Side-chain preferences of a minibinder against a WG repeat protein

The starting design was a 68-residue, three-helix minibinder modelled against a WG repeat-containing protein from Flavobacteriia. Its first helix lay along the target's leucine-rich N-terminal helix, while the second and third bridged from there to the target's strands and loops.

Target sequence: MKKYLLLLLLSVSLNGMAQEKNHYKKVFNYGEYKTDWALVQNITGTYGFINKEGKEVVPAIYLKIYPFETHKNKKYALIKNVAGAYGFIDENGQEAVKAIYWKKEEATQQLTMLTKK

Starting binder: DEEEKKELRKEVIEIFKEYGVEIGEEFADEAVYILAVRAQSLKGLSEEEYMMHFTEALMGLIKVVASQ

Modelled complex:
Amino acid sequence: MKKYLLLLLLSVSLNGMAQEKNHYKKVFNYGEYKTDWALVQNITGTYGFINKEGKEVVPAIYLKIYPFETHKNKKYALIKNVAGAYGFIDENGQEAVKAIYWKKEEATQQLTMLTKK
Amino acid sequence: DEEEKKELRKEVIEIFKEYGVEIGEEFADEAVYILAVRAQSLKGLSEEEYMMHFTEALMGLIKVVASQ
């Protein structure tokens, strides 16, 4: 059963699946994490961000989003997905470190490697 | 497409029901999206690794719902 669902999900286009009108269960105040972004909670209880235009700049799919921290003159936020795996998002809302690391320290090490020059 | 979306919705509702949790269609559609994003991000991992991550994502989402 789970394997069947996984196979179906691997075959779909994400562009066609996004909800145009997300009904957030909660919208937090702008600026608490990053200027011009508001944390939002999806009906599934997962978190993301919208900008002041109401656009979802971070999909509301994360179990937890931590405060942005500076790493080598750029800011990143630790994220934890519904599986409990860690990664990082950048200031554009992109996963700079893919959320596949079971420990915070593993994800942090990957971020350190990315920010080396 | 819309037909694939309906099939995925049905499968998610049935899986949640097997774990003792009833969910509505709107919730199921959001769960499908979350799980699809998870599945796509796991491409390139070994079968053992992506089954572990996907299984934990599914169980994590079920636990979040059950706690509401």
């Amino acid at each position: 059963m789970k394997k069947y669902l996984l196979l179906l999900l691997l075959s779909v286009s994400l562009n066609g699946m996004a909800q145009e009108k997300n009904h957030y269960k909660k919208v937090f105040n702008y600026g608490e994490y990053k200027t011009d972004w508001a944390l939002v909670q999806n009906i599934t209880g997962t978190y993301g961000f919208i900008n002041k235009e109401g656009k979802e700049v971070v999909p509301a799919i994360y179990l937890k989003i931590y405060p942005f921290e500076t790493h080598k003159n750029k800011k990143y936020a630790l994220i934890k997905n519904v599986a409990g795996a860690y990664g990082f998002i950048d200031e554009n809302g992109q996963e700079a470190v893919k959320a596949i690391y079971w420990k915070k320290e593993e994800a942090t090490q990957q971020l350190t490697m990315l920010t080396k020059k | 497409d819309e037909e694939e979306k309906k099939e995925l919705r049905k499968e998610v509702i049935e899986i949640f029901k097997e774990y003792g949790v009833e969910i509505g269609e709107e919730f199921a559609d959001e769960a499908v999206y979350i799980l699809a994003v998870r599945a796509q991000s796991l491409k390139g991992l070994s079968e053992e690794e992506y089954m572990m991550h996907f299984t934990e994502a599914l169980m994590g989402l079920i636990k979040v719902v059950a706690s509401q």

Binder I34 and V37 sat against target I61, and binder H53 against target I100 and W102. All structures and effects on binding described here were computed predictions, not measurements. Each mutant was compared with the parent sequence, meaning the best design up to that point.

The first mutant combined E18W, V32I and Q68T. Binder E18 had touched target M1, V32 had touched target M17, and Q68 had only grazed the surface. The set was predicted to be harmless, but like every neutral mutant it was not carried forward. W18 moved to target K2, I32 moved to target L14 and T68 came free, apparently an even trade.

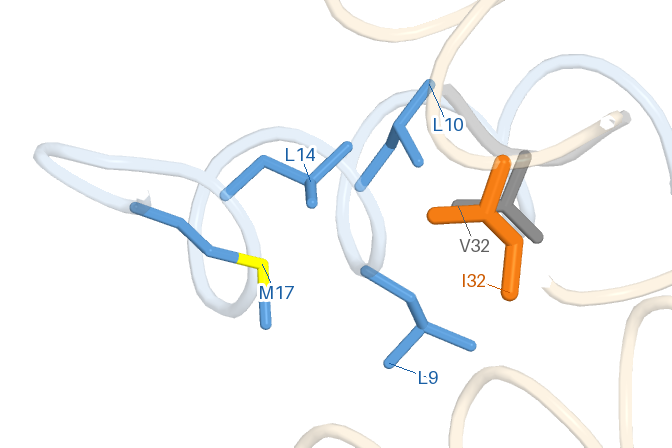
V32I near target L9, L10, L14 and M17, with the old side chain gray, the new one orange and target residues blue. These views use one predicted model apiece and draw its polar contacts as dashes; the text goes by what most predictions agree on, which may be fewer bonds.

E56V and L58W altered the third helix, where binder E56 lay against target A83 and W102, and L58 against target K2. The pair was predicted to be harmful and was dropped. V56 kept the same partners and W58 reached target L5, so the contacts did not explain the decline.

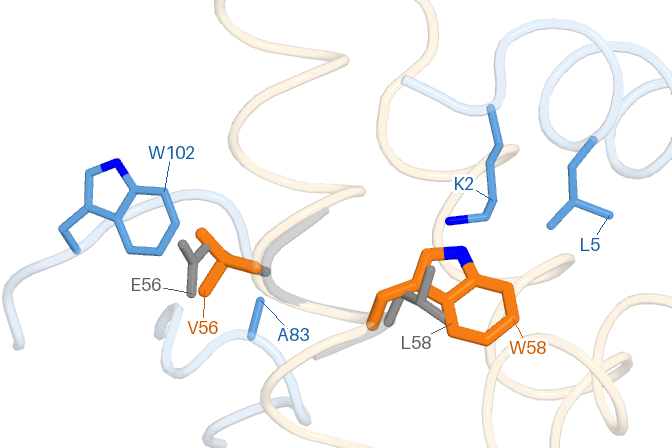
E56V and L58W with target K2, L5, A83 and W102.

K5F and E30T replaced a lysine with no stable partner and a glutamate that hydrogen-bonded to target N42. These too were predicted to be harmful. F5 found target M17, but T30 touched target I43 and T44 without that bond, and binder I34 lost target T46 and V82. Threonine may have been too short to stand in for glutamate.

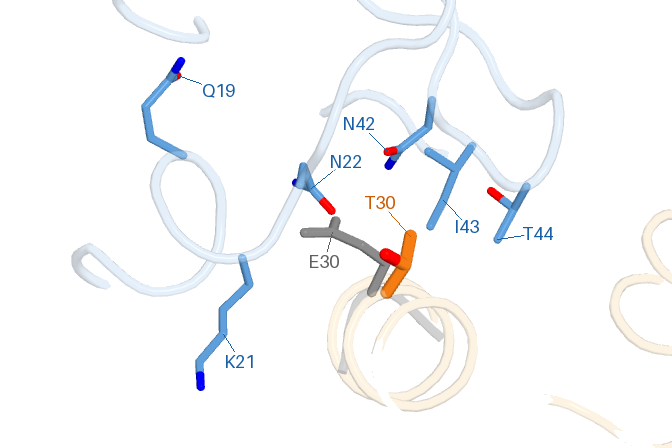
E30T beside target N42, I43 and T44.

R38Y came with F54L. Binder R38 had hydrogen-bonded to the backbone of target A99, and F54 had rested on target L5, L6 and L9. Predicted to be helpful, this mutant became the parent sequence. Y38 kept the backbone bond, added one to target N81 and lay against target N81 and A83, while L54 retained only target L6. Tyrosine's combination of a flat ring and a hydroxyl probably suited this partly polar patch, although neither substitution was tested alone.

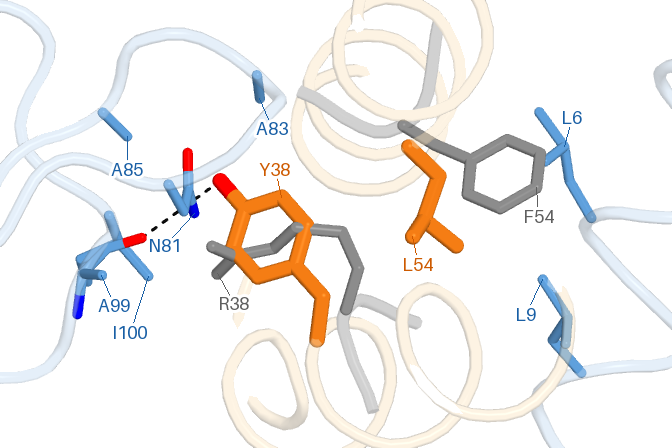
R38Y and F54L with target L6, L9, N81, A83 and A99.

I15R, M51R and L58F changed residues facing the target's N-terminal helix: I15 on target K2 and L5, M51 on target K3 and L6, and L58 on target K2. Together they were predicted to be harmless. R51 still leaned on target L6, but R15 kept only glancing contacts and F58 none that lasted, suggesting that this edge contributed little.

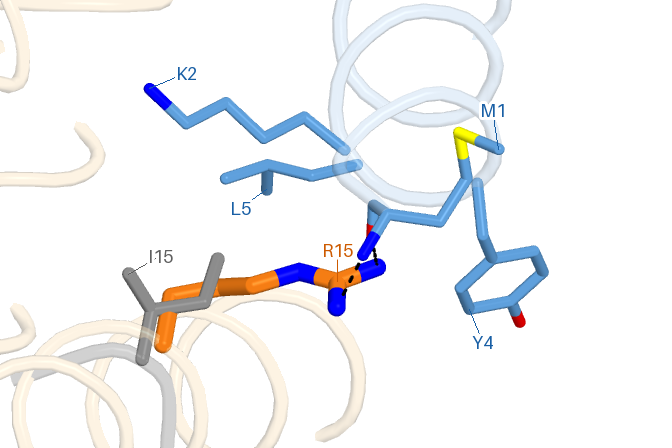
I15R near target M1, K2, Y4 and L5.

E30H and L61H put histidines in place of the glutamate bonded to target N42 and a leucine resting on target V82. The effect was predicted to be very harmful. H30 preserved the hydrogen bond, whereas H61 only brushed target T44 and V82. Loss of hydrophobic packing at position 61 was a plausible cause, though removing the charge at 30 could also have mattered.

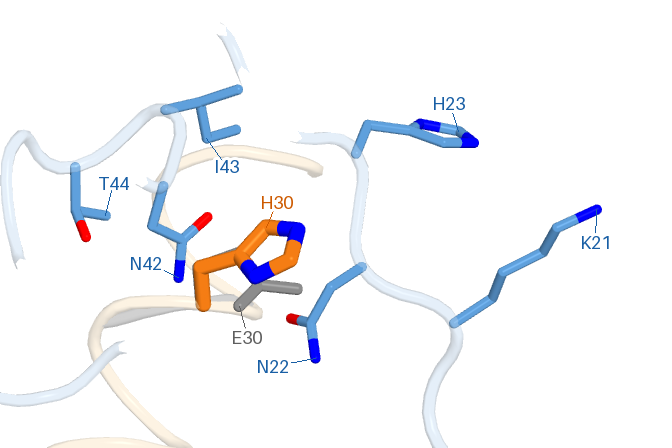
E30H with target H23, N42, I43 and T44.

E47T and L61K replaced a glutamate that skimmed target L7 and, again, the leucine on target V82. This pair was also predicted to be very harmful. The binder could not be placed reliably, so no new contacts could be read. A charged lysine would presumably fit poorly against valine, consistent with position 61 needing a nonpolar side chain.

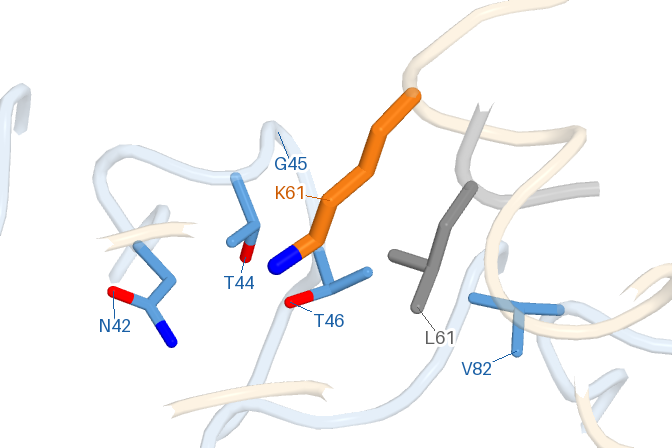
L61K laid onto the pose of the parent sequence, near target T44, G45, T46 and V82.

E11L, Y38W and L54Y were made together. Binder E11 had touched target Y4 and L5, Y38 had bonded to target N81 and A99, and L54 had touched target L6. The combination was predicted to be strongly harmful. W38 lay among target I61, Y62, N81 and A99 without the tyrosine's hydrogen bonds, Y54 moved to target L8, and L11 hardly reached target L7. The larger rings may have disturbed both patches.

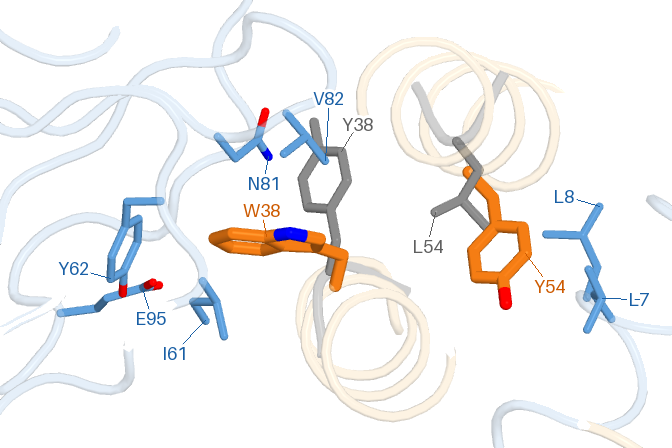
Y38W and L54Y with target L7, L8, I61, Y62 and N81.

E26N and F27D changed the start of the second helix, where binder E26 hydrogen-bonded to target H23 and F27 covered target I43 and T44. They were predicted to be harmless. Both new residues nearly lost touch with the target, while binder Q40 and S41 regained bonds to target V12 and K98. Neither original side chain seemed essential.

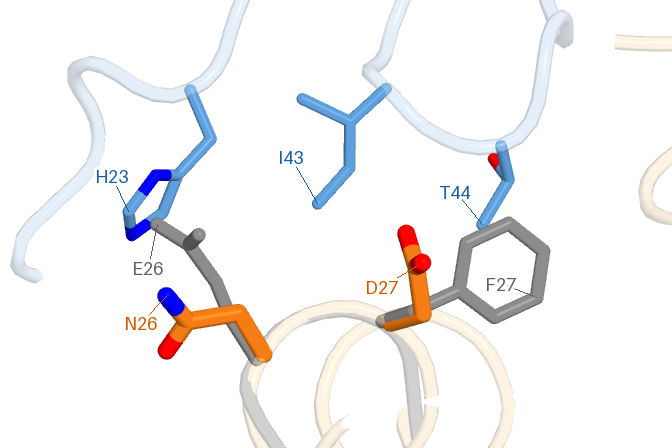
E26N and F27D beside target H23, I43 and T44.

F27Y, Y33V and A36K ran along that same helix. Besides the F27 contacts, Y33 had touched target M17, A18 and I61, and A36 target V12. Predicted binding was essentially unchanged. Y27 kept the phenylalanine's partners, V33 disengaged, and K36 merely approached target S13 and G16, so the ring at 33 also looked dispensable.

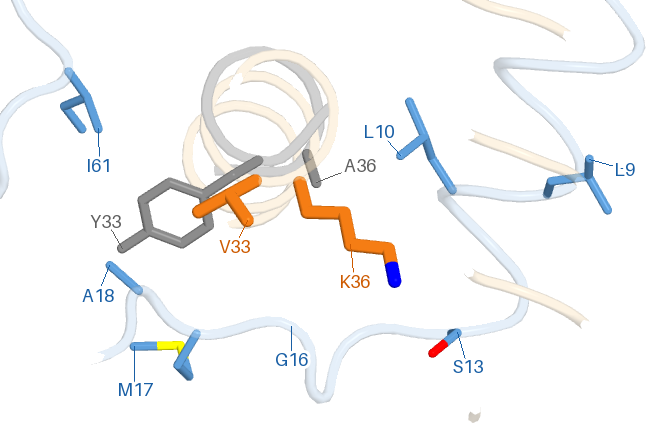
Y33V and A36K near target S13, G16, M17, A18 and I61.

E4M and F27K replaced a glutamate hydrogen-bonded to target S11 and the ring over target I43 and T44. The mutant was predicted to be helpful and became the parent sequence. M4 settled on target L8, K27 stayed against target I43, and binder L54 and L58 picked up target L9 and L5, respectively. Better nonpolar contact along the target helix may have accounted for the gain, which could not be assigned to either substitution.

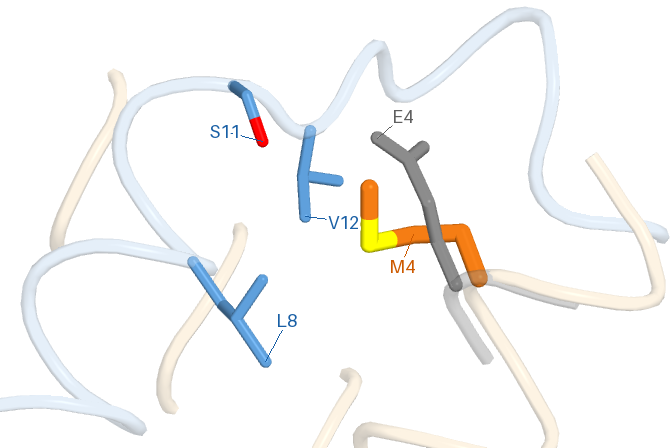
E4M with target L8, S11 and V12.

I15E, Y19L and A36L followed. Binder I15 had rested on target K2 and L5, Y19 had grazed target M1, and A36 had touched target M17. These were predicted to be harmless. E15 bonded to the backbone of target M1 and K2, L19 was free, and L36 nestled among target L9, V12, L14 and M17. The extra contacts brought no evident net benefit.

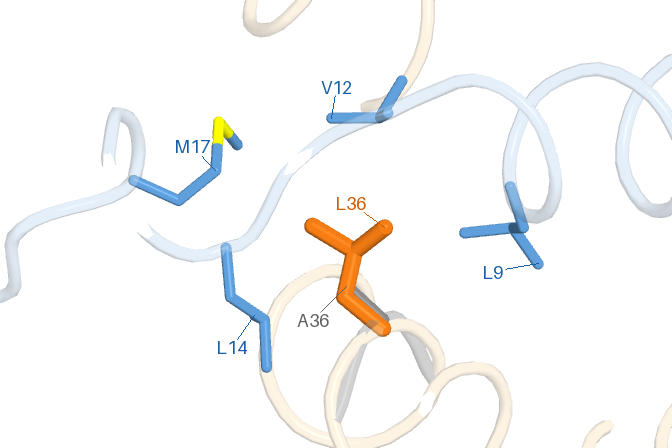
A36L among target L9, V12, L14 and M17.

A57S and G60S added hydroxyls where binder A57 touched target A83 and G60 lay just off target V82. The pair was predicted to be harmful. S57 kept its partner and S60 bonded to the backbone of target V82, but binder L61 lost that valine and binder V64 lost target L63. The new bond probably did not repay the lost hydrophobic packing.

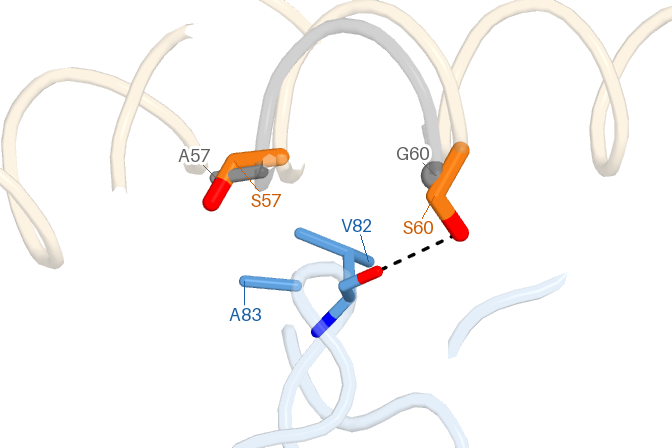
A57S and G60S beside target V82 and A83.

M51R and E56K introduced positive charges where binder M51 met target K3 and L6, and binder E56 met target A83 and W102. They were predicted to be harmless. R51 held target L6, and K56 kept the glutamate's partners. Tolerance of this reversal suggested that a long side chain mattered more at 56 than its charge, which would also fit the earlier valine mutant.

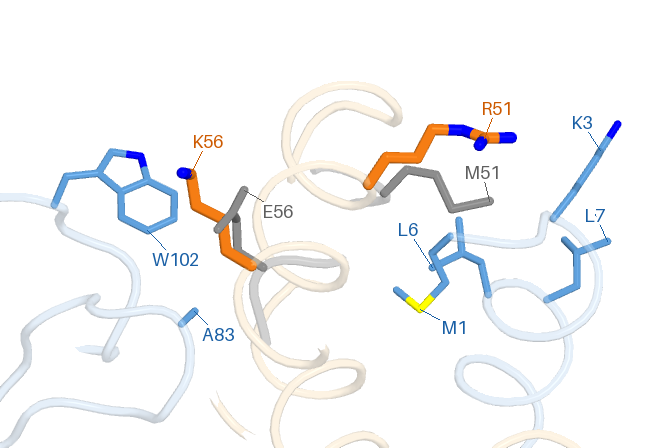
M51R and E56K with target K3, L6, A83 and W102.

D29L, E47I and A57L came next. Binder D29 had no lasting partner, E47 had skimmed target L7, and A57 had touched only target A83. The set was predicted to be helpful and was carried forward as the parent sequence. L57 spread across target N81, V82 and A83, and binder Y38 gained a bond to the backbone of target I61, although M4 lost target L8. With L29 still free and I47 marginal, fuller packing at 57 was the likeliest explanation, though no mutant isolated it.

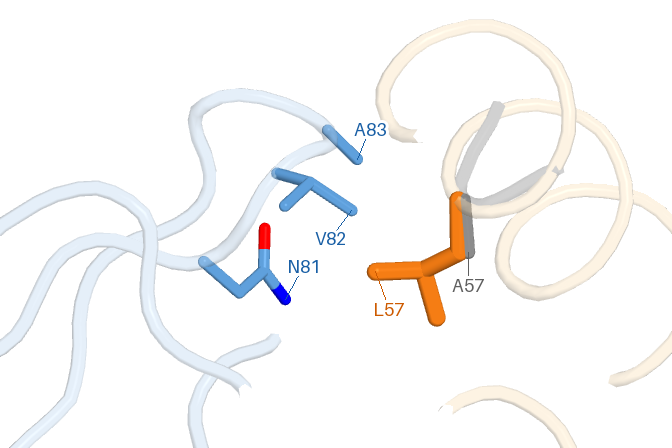
A57L against target N81, V82 and A83.

E11W, Y50V and H53I altered separate contacts. Binder E11 had touched target Y4, Y50 had bonded to the backbone of target L6 and touched target L10, and H53 had rested on target I100 and W102. The result was predicted to be harmful. The binder shifted, with W11 on target L7 and L8 and neither V50 nor I53 engaged. The shorter, branched side chains probably could not reach where the rings had.

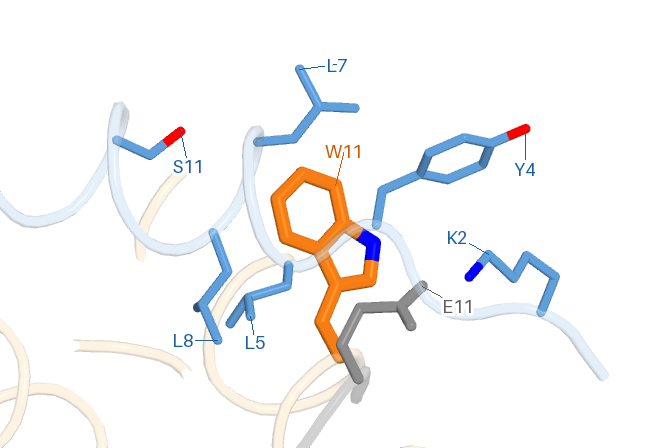
E11W near target Y4, L5, L7 and L8.

V37Y, Y38R and L54M changed the middle of the interface. Binder V37 had touched target L14, P59 and I61, Y38 had bonded to the backbone of target I61 and V82, and L54 had lain on target L6 and L9. This mutant was predicted to be harmful. In a displaced pose, Y37 kept target P59 and I61, R38 formed a salt bridge with target E95, and M54 moved to target L7. The salt bridge apparently could not compensate for the rearrangement, in keeping with a preference for tyrosine at 38.

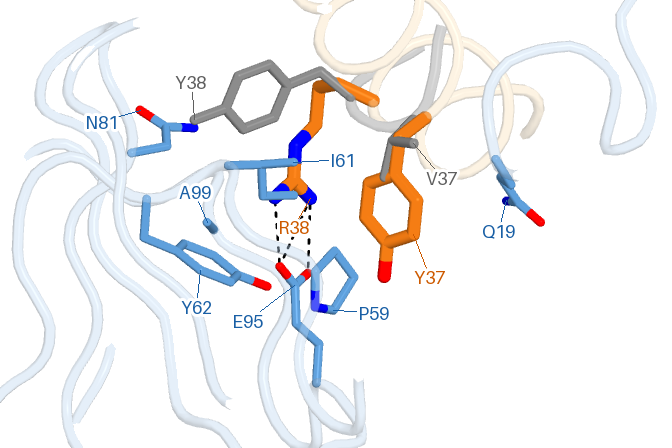
V37Y and Y38R with target P59, I61, N81 and E95.

The best design overall carried E4M, F27K, D29L, R38Y, E47I, F54L and A57L. It was predicted to bind far better than the starting design, with a confidently modelled interface.

Final binder: DEEMKKELRKEVIEIFKEYGVEIGEEKALEAVYILAVYAQSLKGLSIEEYMMHLTELLMGLIKVVASQ

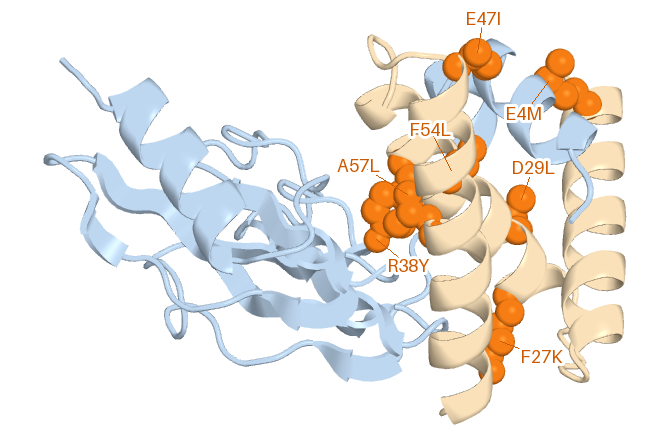
The whole final complex, with the target pale blue, the binder pale orange and side chains that differ from the start shown as orange spheres.

The predictions favored a binder that covered the target's I61 and N81–A83 patch with nonpolar side chains while satisfying nearby backbone groups. On the binder, that meant tyrosine at 38, leucines at 57 and 61, and aliphatic residues at 34, 37 and 64. Binder L8, Y50 and L54 held the target's leucine-rich helix, H53 lay against target I100 and W102, and E30 hydrogen-bonded to target H23 and N42. Binder positions 15, 26, 27, 33, 36 and 51 accepted quite different chemistry.

Because the substitutions came in groups, these individual preferences remained inferences. Within that limit, the predictions argued against polar residues at binder positions 57, 60 and 61, against replacing E30 or Y38, against large rings at 37 and 54, and against short, branched side chains at 50 and 53.